# Mutating a nanobody against a bacterial DUF1330 domain-containing protein

Target, a bacterial DUF1330 domain-containing protein: MSEPKAAYLVASSFMPKDHGSIDAYGEKAVPLFEAAGGECIIFGGPDQPFEHLEGVWNTNAQLTLFRFPNMEALMTLWNSPEYQAIKHLRTDVIPPNFTIAVESSI

Starting nanobody, numbered sequentially along the chain: DVQLVESGGGLVQAGGSLRLSCAASGFTFSSSSMYWGRQAPGKGREWVSGINSEGNFTAYASSVKGRFTISRDNAKNTLYLQMNNLKPEDTALYYCARSEIDFKKRTVKRYWGQGTQVTVSS

Predicted complex (target, then binder):
Amino acid sequence: MSEPKAAYLVASSFMPKDHGSIDAYGEKAVPLFEAAGGECIIFGGPDQPFEHLEGVWNTNAQLTLFRFPNMEALMTLWNSPEYQAIKHLRTDVIPPNFTIAVESSI
Amino acid sequence: DVQLVESGGGLVQAGGSLRLSCAASGFTFSSSSMYWGRQAPGKGREWVSGINSEGNFTAYASSVKGRFTISRDNAKNTLYLQMNNLKPEDTALYYCARSEIDFKKRTVKRYWGQGTQVTVSS
């Protein structure tokens, strides 16, 4: 019997000029992520270290990585009225570079 | 100190039902998201279901969706898992858990109970 494949929320946003505004998003979003079984693997932030090895990456972008137990948990969280009602607390102050959901190959 | 104590496990025939409880203490339960996990013999830990502090957001692993229902009673500091239409593959040690993500400190803390055994015979 194969185990469920994890799903990853791979998020990149341009760094906020006002860190207080993103704190309100975190306060409301984190409990929802936790209830959906999300774990933060890479914490984005203003001083996030990067090694830019190749390709195009905006110097002001940050990367946040969440792991969820499967795609259904991730998509249930993302599409929930609860998350959608507070998503603006992030998008109004740190514009998205990209946000994608991908399933683990293993 | 955080304490999570599960109860309600047991032996049940396939198709049957059980209701698990998790008594919580040592933190503000009414302000915390909670979830159930399970571990079958020889397998890794599997997330089963989660619920936010208000109880108005719930999520389920695909293997249990439609059969299990998570709920909470914040006045009693208790988390529940109603398990219906149980199958032999649901046999596992079930535990309640709390994840605490702190973006300012860049930390994740997790707490797990000792678990309660659920055994489903065919």
């Amino acid at each position: 019997m194969s185990e469920p494949k994890a799903a990853y929320l791979v998020a990149s946003s341009f760094m906020p000029k006002d860190h207080g505004s993103i704190d309100a998003y975190g306060e409301k979003a984190v409990p929802l992520f936790e209830a959906a079984g999300g774990e933060c693997i890479i914490f984005g932030g203003p001083d996030q270290p990067f090694e830019h090895l190749e390709g195009v990456w905006n110097t002001n972008a940050q990367l946040t990585l969440f792991r969820f137990p499967n795609m259904e948990a991730l998509m249930t969280l993302w599409n929930s009225p609860e998350y959608q009602a507070i998503k603006h607390l992030r998008t109004d102050v740190i514009p998205p570079n990209f946000t994608i959901a991908v399933e683990s190959s293993i | 100190d955080v304490q999570l104590v599960e109860s309600g496990g047991g032996l049940v025939q396939a198709g049957g039902s059980l209701r698990l409880s998790c008594a919580a203490s040592g933190f503000t339960f009414s302000s915390s998201s909670m979830y159930w996990g399970r571990q079958a013999p020889g397998k890794g830990r599997e997330w089963v279901s989660g619920i936010n502090s208000e109880g108005n957001f719930t999520a389920y692993a695909s293997s249990v969706k439609g059969r299990f229902t998570i709920s909470r009673d914040n006045a009693k500091n208790t988390l529940y898992l109603q398990m219906n239409n149980l199958k032999p593959e649901d046999t596992a040690l079930y535990y309640c858990a709390r994840s605490e993500i702190d973006f300012k400190k860049r930390t994740v803390k997790r707490y797990w109970g000792q678990g309660t055994q659920v055994t489903v015979s065919s």

All structures and binding effects described here were predicted by computation, and none was measured.

## Step 1: p.Phe57Leu and p.Val108Trp

Binder Phe57, in CDR2, lay against target Leu32, Ala35, Ala36, Leu77, Ser80 and Glu82, while Val108, in CDR3, touched target Phe43. They became leucine and tryptophan, respectively.

Predicted affinity for the pair was flagged as sharply down from the starting design, which remained the current lead. No reliable binding mode emerged. Leucine may have underfilled a broad patch, or tryptophan may have crowded its site, but the two effects could not be separated.

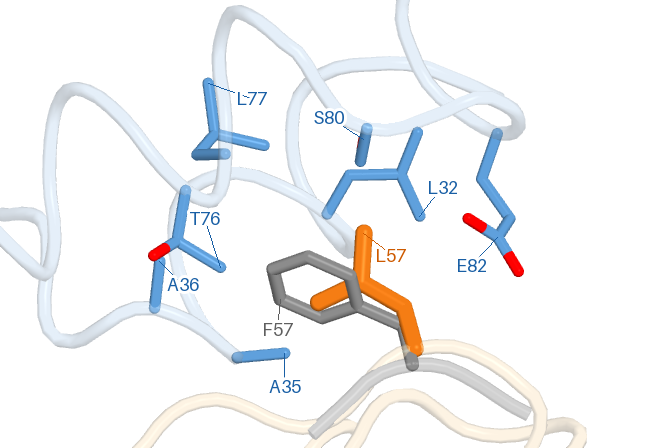
Binder p.Phe57Leu, with the old side chain in gray, the new one in orange, and target residues including Leu32, Ala35, Ala36 and Leu77 in blue. Dashes in these pictures mark polar contacts in a single prediction; the text follows the consensus of the predictions, so the two can differ.

## Step 2: p.Val108Ile

Binder Val108, which rested on target Phe43, became isoleucine, a similarly branched residue with one more carbon.

With p.Val108Ile on the binder, predicted affinity increased, and this variant became the current lead. Ile108 lay against target Glu39, and binder Phe103 gained contact with target Thr64. The modest extra bulk probably helped CDR3 fit the surface more closely.

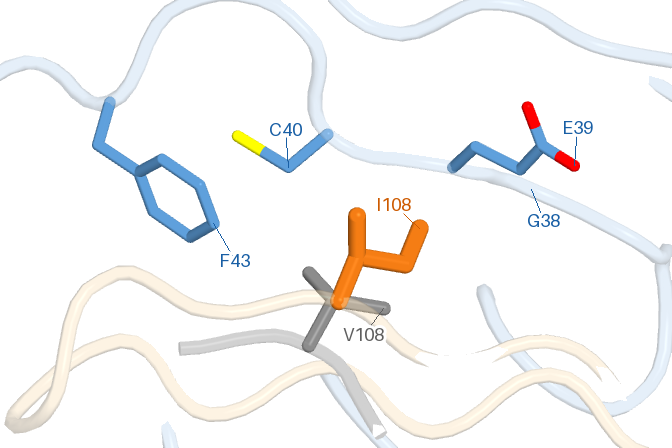
Binder p.Val108Ile beside target Gly38, Glu39, Cys40 and Phe43.

## Step 3: p.Arg110Asn

Arg110, in CDR3, leaned on target Glu39 and formed a salt bridge with it, although it also sat near the like charge of target Arg67. It became the shorter, uncharged asparagine.

The effect of p.Arg110Asn on predicted binding was detrimental, and the mutation was dropped. Asn110 held no lasting contact, and the binder shifted. The salt bridge was apparently worth more than any relief from repulsion.

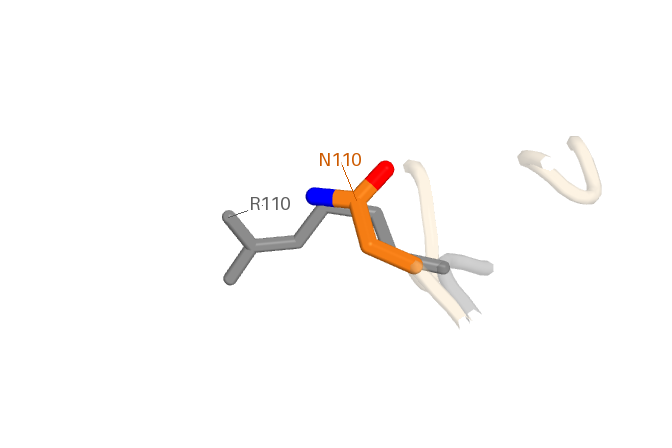
Binder p.Arg110Asn, with the old binder overlaid on the new pose and no target residue near enough to draw.

## Step 4: p.Gly50Asn

Gly50, in CDR2, only grazed target Ala35. Asparagine added a polar side chain where there had been none.

The mutation amounted to a large downgrade to predicted binding, so the current lead stood. The variant could not be placed on the target with confidence. Glycine may have mattered for the room it left, letting the target helix approach closely.

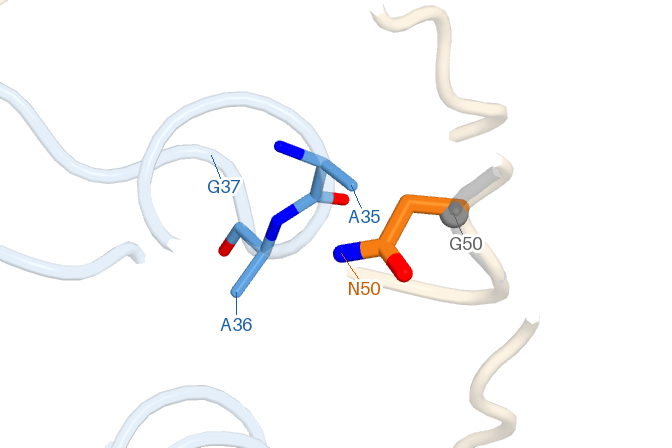
Binder p.Gly50Asn laid onto the earlier pose, near target Ala35, Ala36 and Gly37.

## Step 5: p.Ile51Lys and p.Ile101Phe

Ile51, in CDR2, scarcely reached target Ala35 and became lysine. Ile101, in CDR3, touched target Glu34, hydrogen-bonded to it through its own backbone, and became phenylalanine.

For this variant, the predicted strength of binding persisted at about the same level, and neither mutation was kept. Lys51 stayed marginal, while Phe101 spread over target Val30, Glu34, Cys40 and Phe43 without the hydrogen bond. The binder also moved: its Trp47 and Phe57 gained packing, while its Ser33 and Tyr35 lost some. Gains and losses plausibly cancelled.

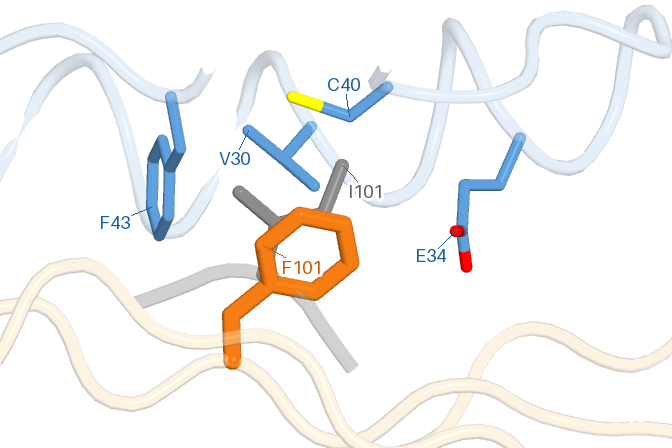
Binder p.Ile101Phe among target Val30, Glu34, Cys40 and Phe43, with the old binder overlaid on the new pose.

## Step 6: p.Ser33Asn

Ser33, in CDR1, hydrogen-bonded to the backbone of target Pro31 and nestled against target Glu34 and Ala35. It became asparagine.

Put simply, p.Ser33Asn was predicted to make the binder stick less tightly, and it was discarded. Asn33 touched only target Pro31, with no hydrogen bond. In the shifted pose, binder framework residue Trp47 also lost its hydrogen bond to the backbone of target Ala35. The longer side chain may have fitted poorly so close to the helix.

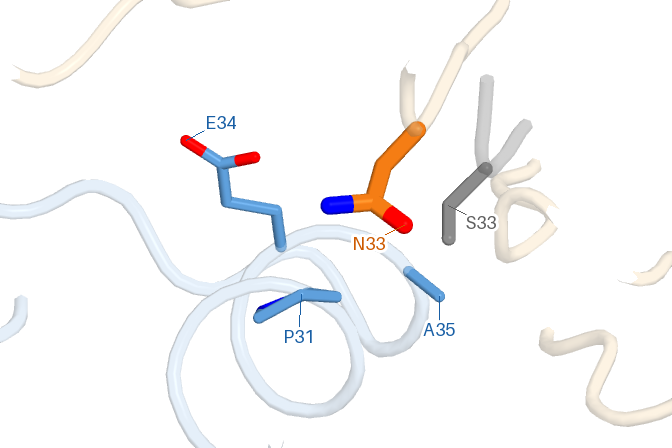
Binder p.Ser33Asn against target Pro31, Glu34 and Ala35.

## Step 7: p.Tyr35Phe and p.Phe57Leu

Tyr35, in CDR1, rested on target Gly37 and lost its hydroxyl by becoming phenylalanine. Binder Phe57, which in the current lead touched target Leu32, Ala35 and Glu82, became leucine.

The predicted affinity flag for the pair pointed steeply down, and the current lead was retained. In an altered pose, Phe35 merely brushed target Glu34, and Leu57 kept target Leu32 and Glu82 but lost Ala35. Both variants carrying Leu57 had fared badly, suggesting that the broad ring suited this largely nonpolar patch, though neither isolated that mutation.

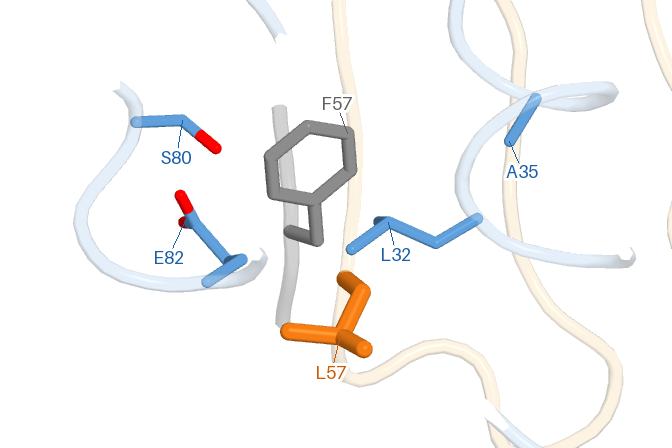
Binder p.Phe57Leu with target Leu32, Ala35, Ser80 and Glu82.

## Step 8: p.Gly50Trp and p.Arg106Leu

Binder Gly50, in faint contact with target Ala35, became tryptophan. Arg106, in CDR3, lay on target Phe43 and hydrogen-bonded to its backbone; it became leucine.

With these mutations on the binder, computed affinity decreased greatly relative to the current lead, and both were dropped. No dependable complex was obtained. As in step 4, a side chain at binder position 50 may have obstructed the helix, although losing the arginine could also have contributed.

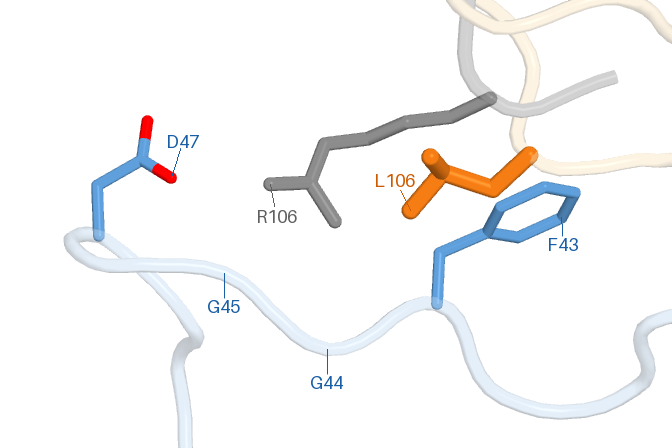
Binder p.Arg106Leu laid onto the earlier pose, beside target Phe43, Gly44, Gly45 and Asp47.

## Step 9: p.Arg106Gln

Binder Arg106, with its packing and hydrogen bond at target Phe43, was changed alone to glutamine, which is polar but uncharged.

The effect on modelled binding was unfavorable, so arginine stayed. The pose shifted, and Gln106 touched target Phe43 and Gly45 while hydrogen-bonding to the backbones of target Gly45 and Pro46. These contacts did not explain the decline. Arginine's reach or positive charge may have better suited a site with several acidic residues.

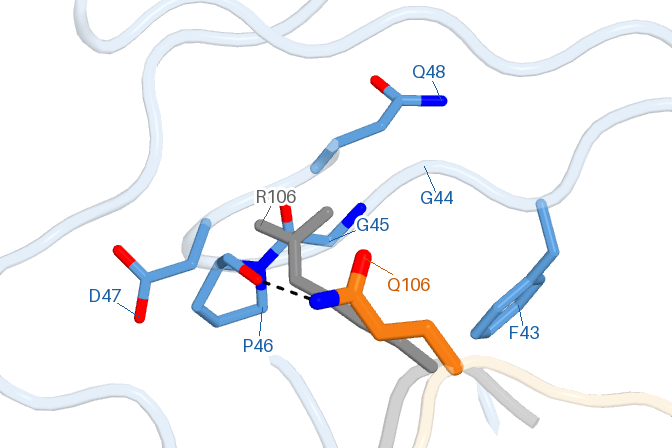
Binder p.Arg106Gln along target Phe43 through Gln48, with the old binder overlaid on the new pose.

## Step 10: p.Arg106Leu and p.Arg110Asp

Binder Arg106, which held target Phe43, became leucine. Binder Arg110, the salt-bridge partner of target Glu39, became aspartate.

For this variant, the predicted strength of binding shrank severely, and it was set aside. Leu106 lay along target Phe43, Gly44, Gly45 and Gln48 without a hydrogen bond, and Asp110 found no stable partner. Binder Ser99 also lost its hydrogen bond to target Gly38. Reversing the charge near target Glu39 probably hurt, but its share of the loss was not isolated.

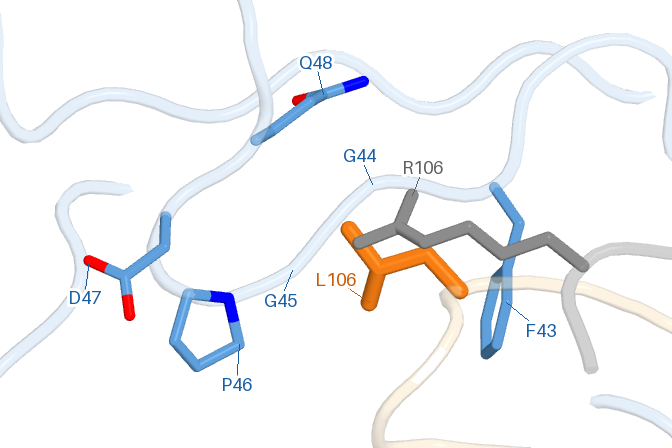
Binder p.Arg106Leu along target Phe43 through Gln48.

## Step 11: p.Ser99Gly and p.Phe103Val

In CDR3, Ser99 hydrogen-bonded to the backbone of target Gly38, and Phe103 sat among target Val30, Cys40, Phe43, Thr64 and Phe66. They were trimmed to glycine and valine, respectively.

In short, the binder was predicted to stick about as before, and the current lead was unchanged. Gly99 only skimmed target Glu34, while Val103 moved to target Asp23, Gly26 and Glu27. Binder Ile101 picked up target Val30 in the new pose, so repacking may have compensated for the missing ring.

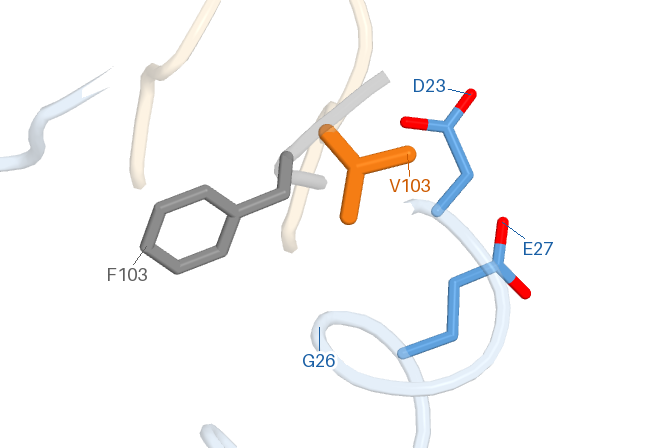
Binder p.Phe103Val near target Asp23, Gly26 and Glu27, with the old binder overlaid on the new pose.

## Step 12: p.Ser99Arg and p.Ile101Gly

Binder Ser99, hydrogen-bonded to target Gly38, became arginine. Binder Ile101, which touched and hydrogen-bonded to target Glu34, became glycine.

Predicted affinity was flagged as far down, and neither mutation was carried forward. The variant's placement was too uncertain to assign contacts. Arginine might have been too bulky, or glycine might have removed useful packing and loosened the loop.

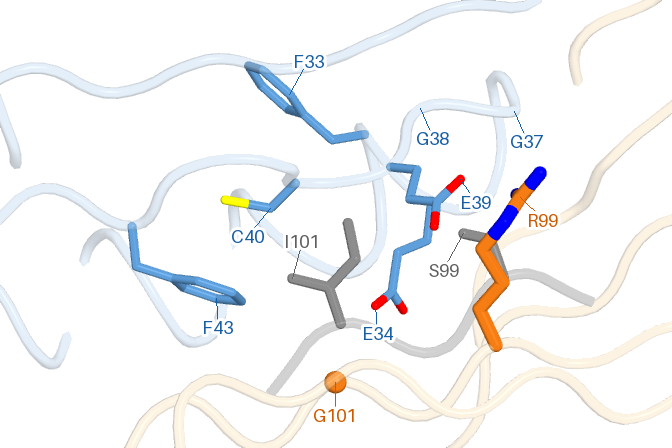
Binder p.Ser99Arg and p.Ile101Gly with target residues including Glu34, Gly38, Glu39 and Phe43.

## Step 13: p.Thr107Val

Thr107, in CDR3, made only glancing contact with target Phe43. Valine replaced its hydroxyl with a methyl group.

The predicted affinity flag read essentially flat, and threonine was retained. Val107 had no persistent contact, suggesting that this side chain contributed little. The binder shifted much as it had in steps 3 and 5, so that movement alone was a poor guide to the outcome.

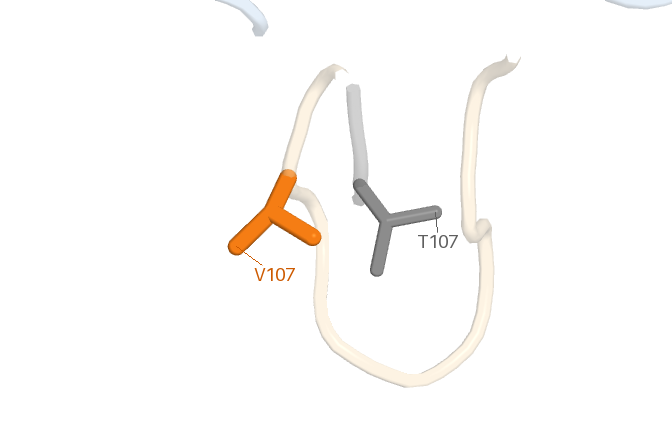
Binder p.Thr107Val, with the old binder overlaid on the new pose and no target residue close enough to show.

## Step 14: p.Arg106Glu and p.Arg110Asn

Binder Arg106, at target Phe43, became glutamate, and binder Arg110, paired with target Glu39, became asparagine.

With this pair on the binder, expected affinity fell far below that of the current lead, and the variant was dropped. No trustworthy pose was found. Removing either arginine alone had already hurt, and losing both while adding a negative charge probably left CDR3 poorly matched to the acidic surface.

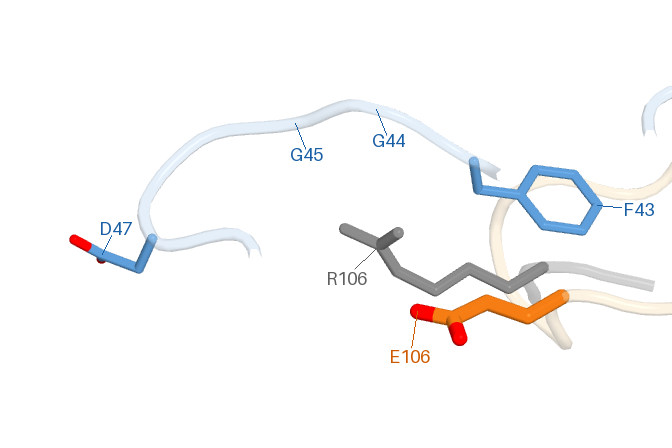
Binder p.Arg106Glu beside target Phe43, Gly44, Gly45 and Asp47.

## Step 15: p.Lys104Glu and p.Arg110Lys

Lys104, in CDR3, formed a salt bridge with target Asp23 and became glutamate. Binder Arg110, bridged to target Glu39 and close to target Arg67, became lysine.

The effect on predicted binding was roughly neutral, and the current lead stood. The pose shifted and Glu104 made no steady contact, but Lys110 kept the packing and salt bridge at target Glu39 without the close like charge. A long, positive side chain seemed sufficient at binder position 110, while the bridge from 104 was either dispensable or compensated for.

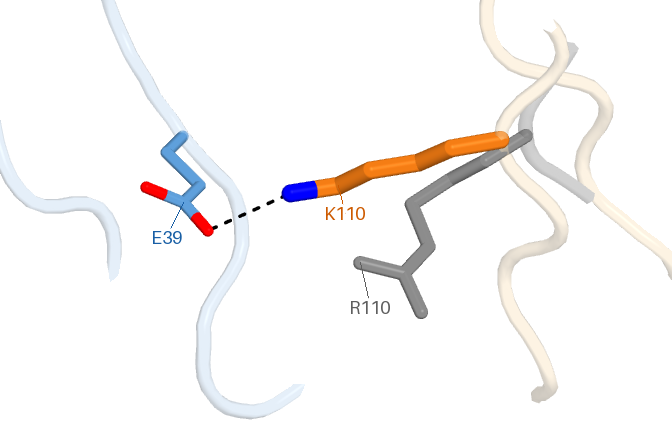
Binder p.Arg110Lys with target Glu39, the old binder overlaid on the new pose.

## Step 16: p.Ser33Thr and p.Tyr35Lys

Binder Ser33, hydrogen-bonded to target Pro31 and touching target Glu34 and Ala35, became threonine. Binder Tyr35, resting on target Gly37, became lysine.

The pair counted as an upgrade to predicted binding, and this variant became the current lead. Thr33 kept the packing but not the hydrogen bond, and Lys35 formed a salt bridge with target Glu34. As the pose shifted, binder Trp47 gained target Gly37 but lost its hydrogen bond to target Ala35, and binder Phe57 and Ala59 settled on target Ala36. The new charge pair was a plausible cause, although neither mutation was tested alone.

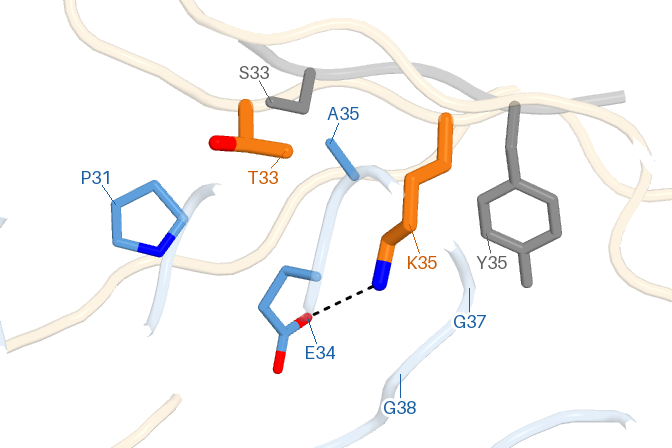
Binder p.Ser33Thr and p.Tyr35Lys with target Pro31, Glu34, Ala35, Gly37 and Gly38.

## The design with p.Ser33Thr, p.Tyr35Lys and p.Val108Ile

Best design overall: DVQLVESGGGLVQAGGSLRLSCAASGFTFSSSTMKWGRQAPGKGREWVSGINSEGNFTAYASSVKGRFTISRDNAKNTLYLQMNNLKPEDTALYYCARSEIDFKKRTIKRYWGQGTQVTVSS

This design carried the mutations from steps 2 and 16. Its predicted binding was far better than that of the start, and its interface was modelled with moderate confidence.

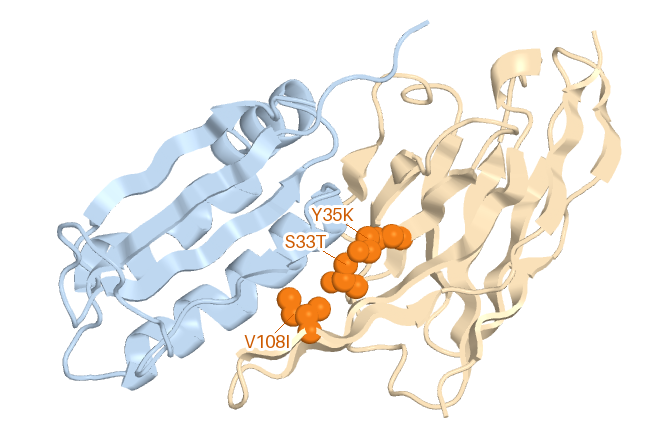
The whole final complex, with the target in pale blue, the binder in pale orange, and the side chains of p.Ser33Thr, p.Tyr35Lys and p.Val108Ile as orange spheres.

## What the predictions favored

The predictions favored long, positive side chains facing the target's acidic residues. In the final model, binder Lys35 and Arg110 both formed salt bridges with target Glu34, with Arg110 still lying against target Glu39. Binder Arg106 paired with target Asp23 while holding the target loop from Phe43 to Gly45. Lysine appeared acceptable at binder position 110, but every variant with a neutral or acidic residue at 106 or 110 fared worse.

Nonpolar packing supplied much of the rest. Binder Trp47, Phe57 and Ala59 gathered around target Ala36, and Ile101, Phe103 and Ile108 surrounded target Phe43. Isoleucine at binder position 108 was the only gain traced to a single mutation, while Phe101 and Val103 were each tolerated within a pair.

Against the target helix, the predictions favored small binder residues: serine or threonine rather than asparagine at 33, and glycine at 50. Binder Leu57, Trp108, Phe35, Arg99 and Gly101 appeared only in strongly disfavored pairs, so they were best avoided, though none could be blamed individually.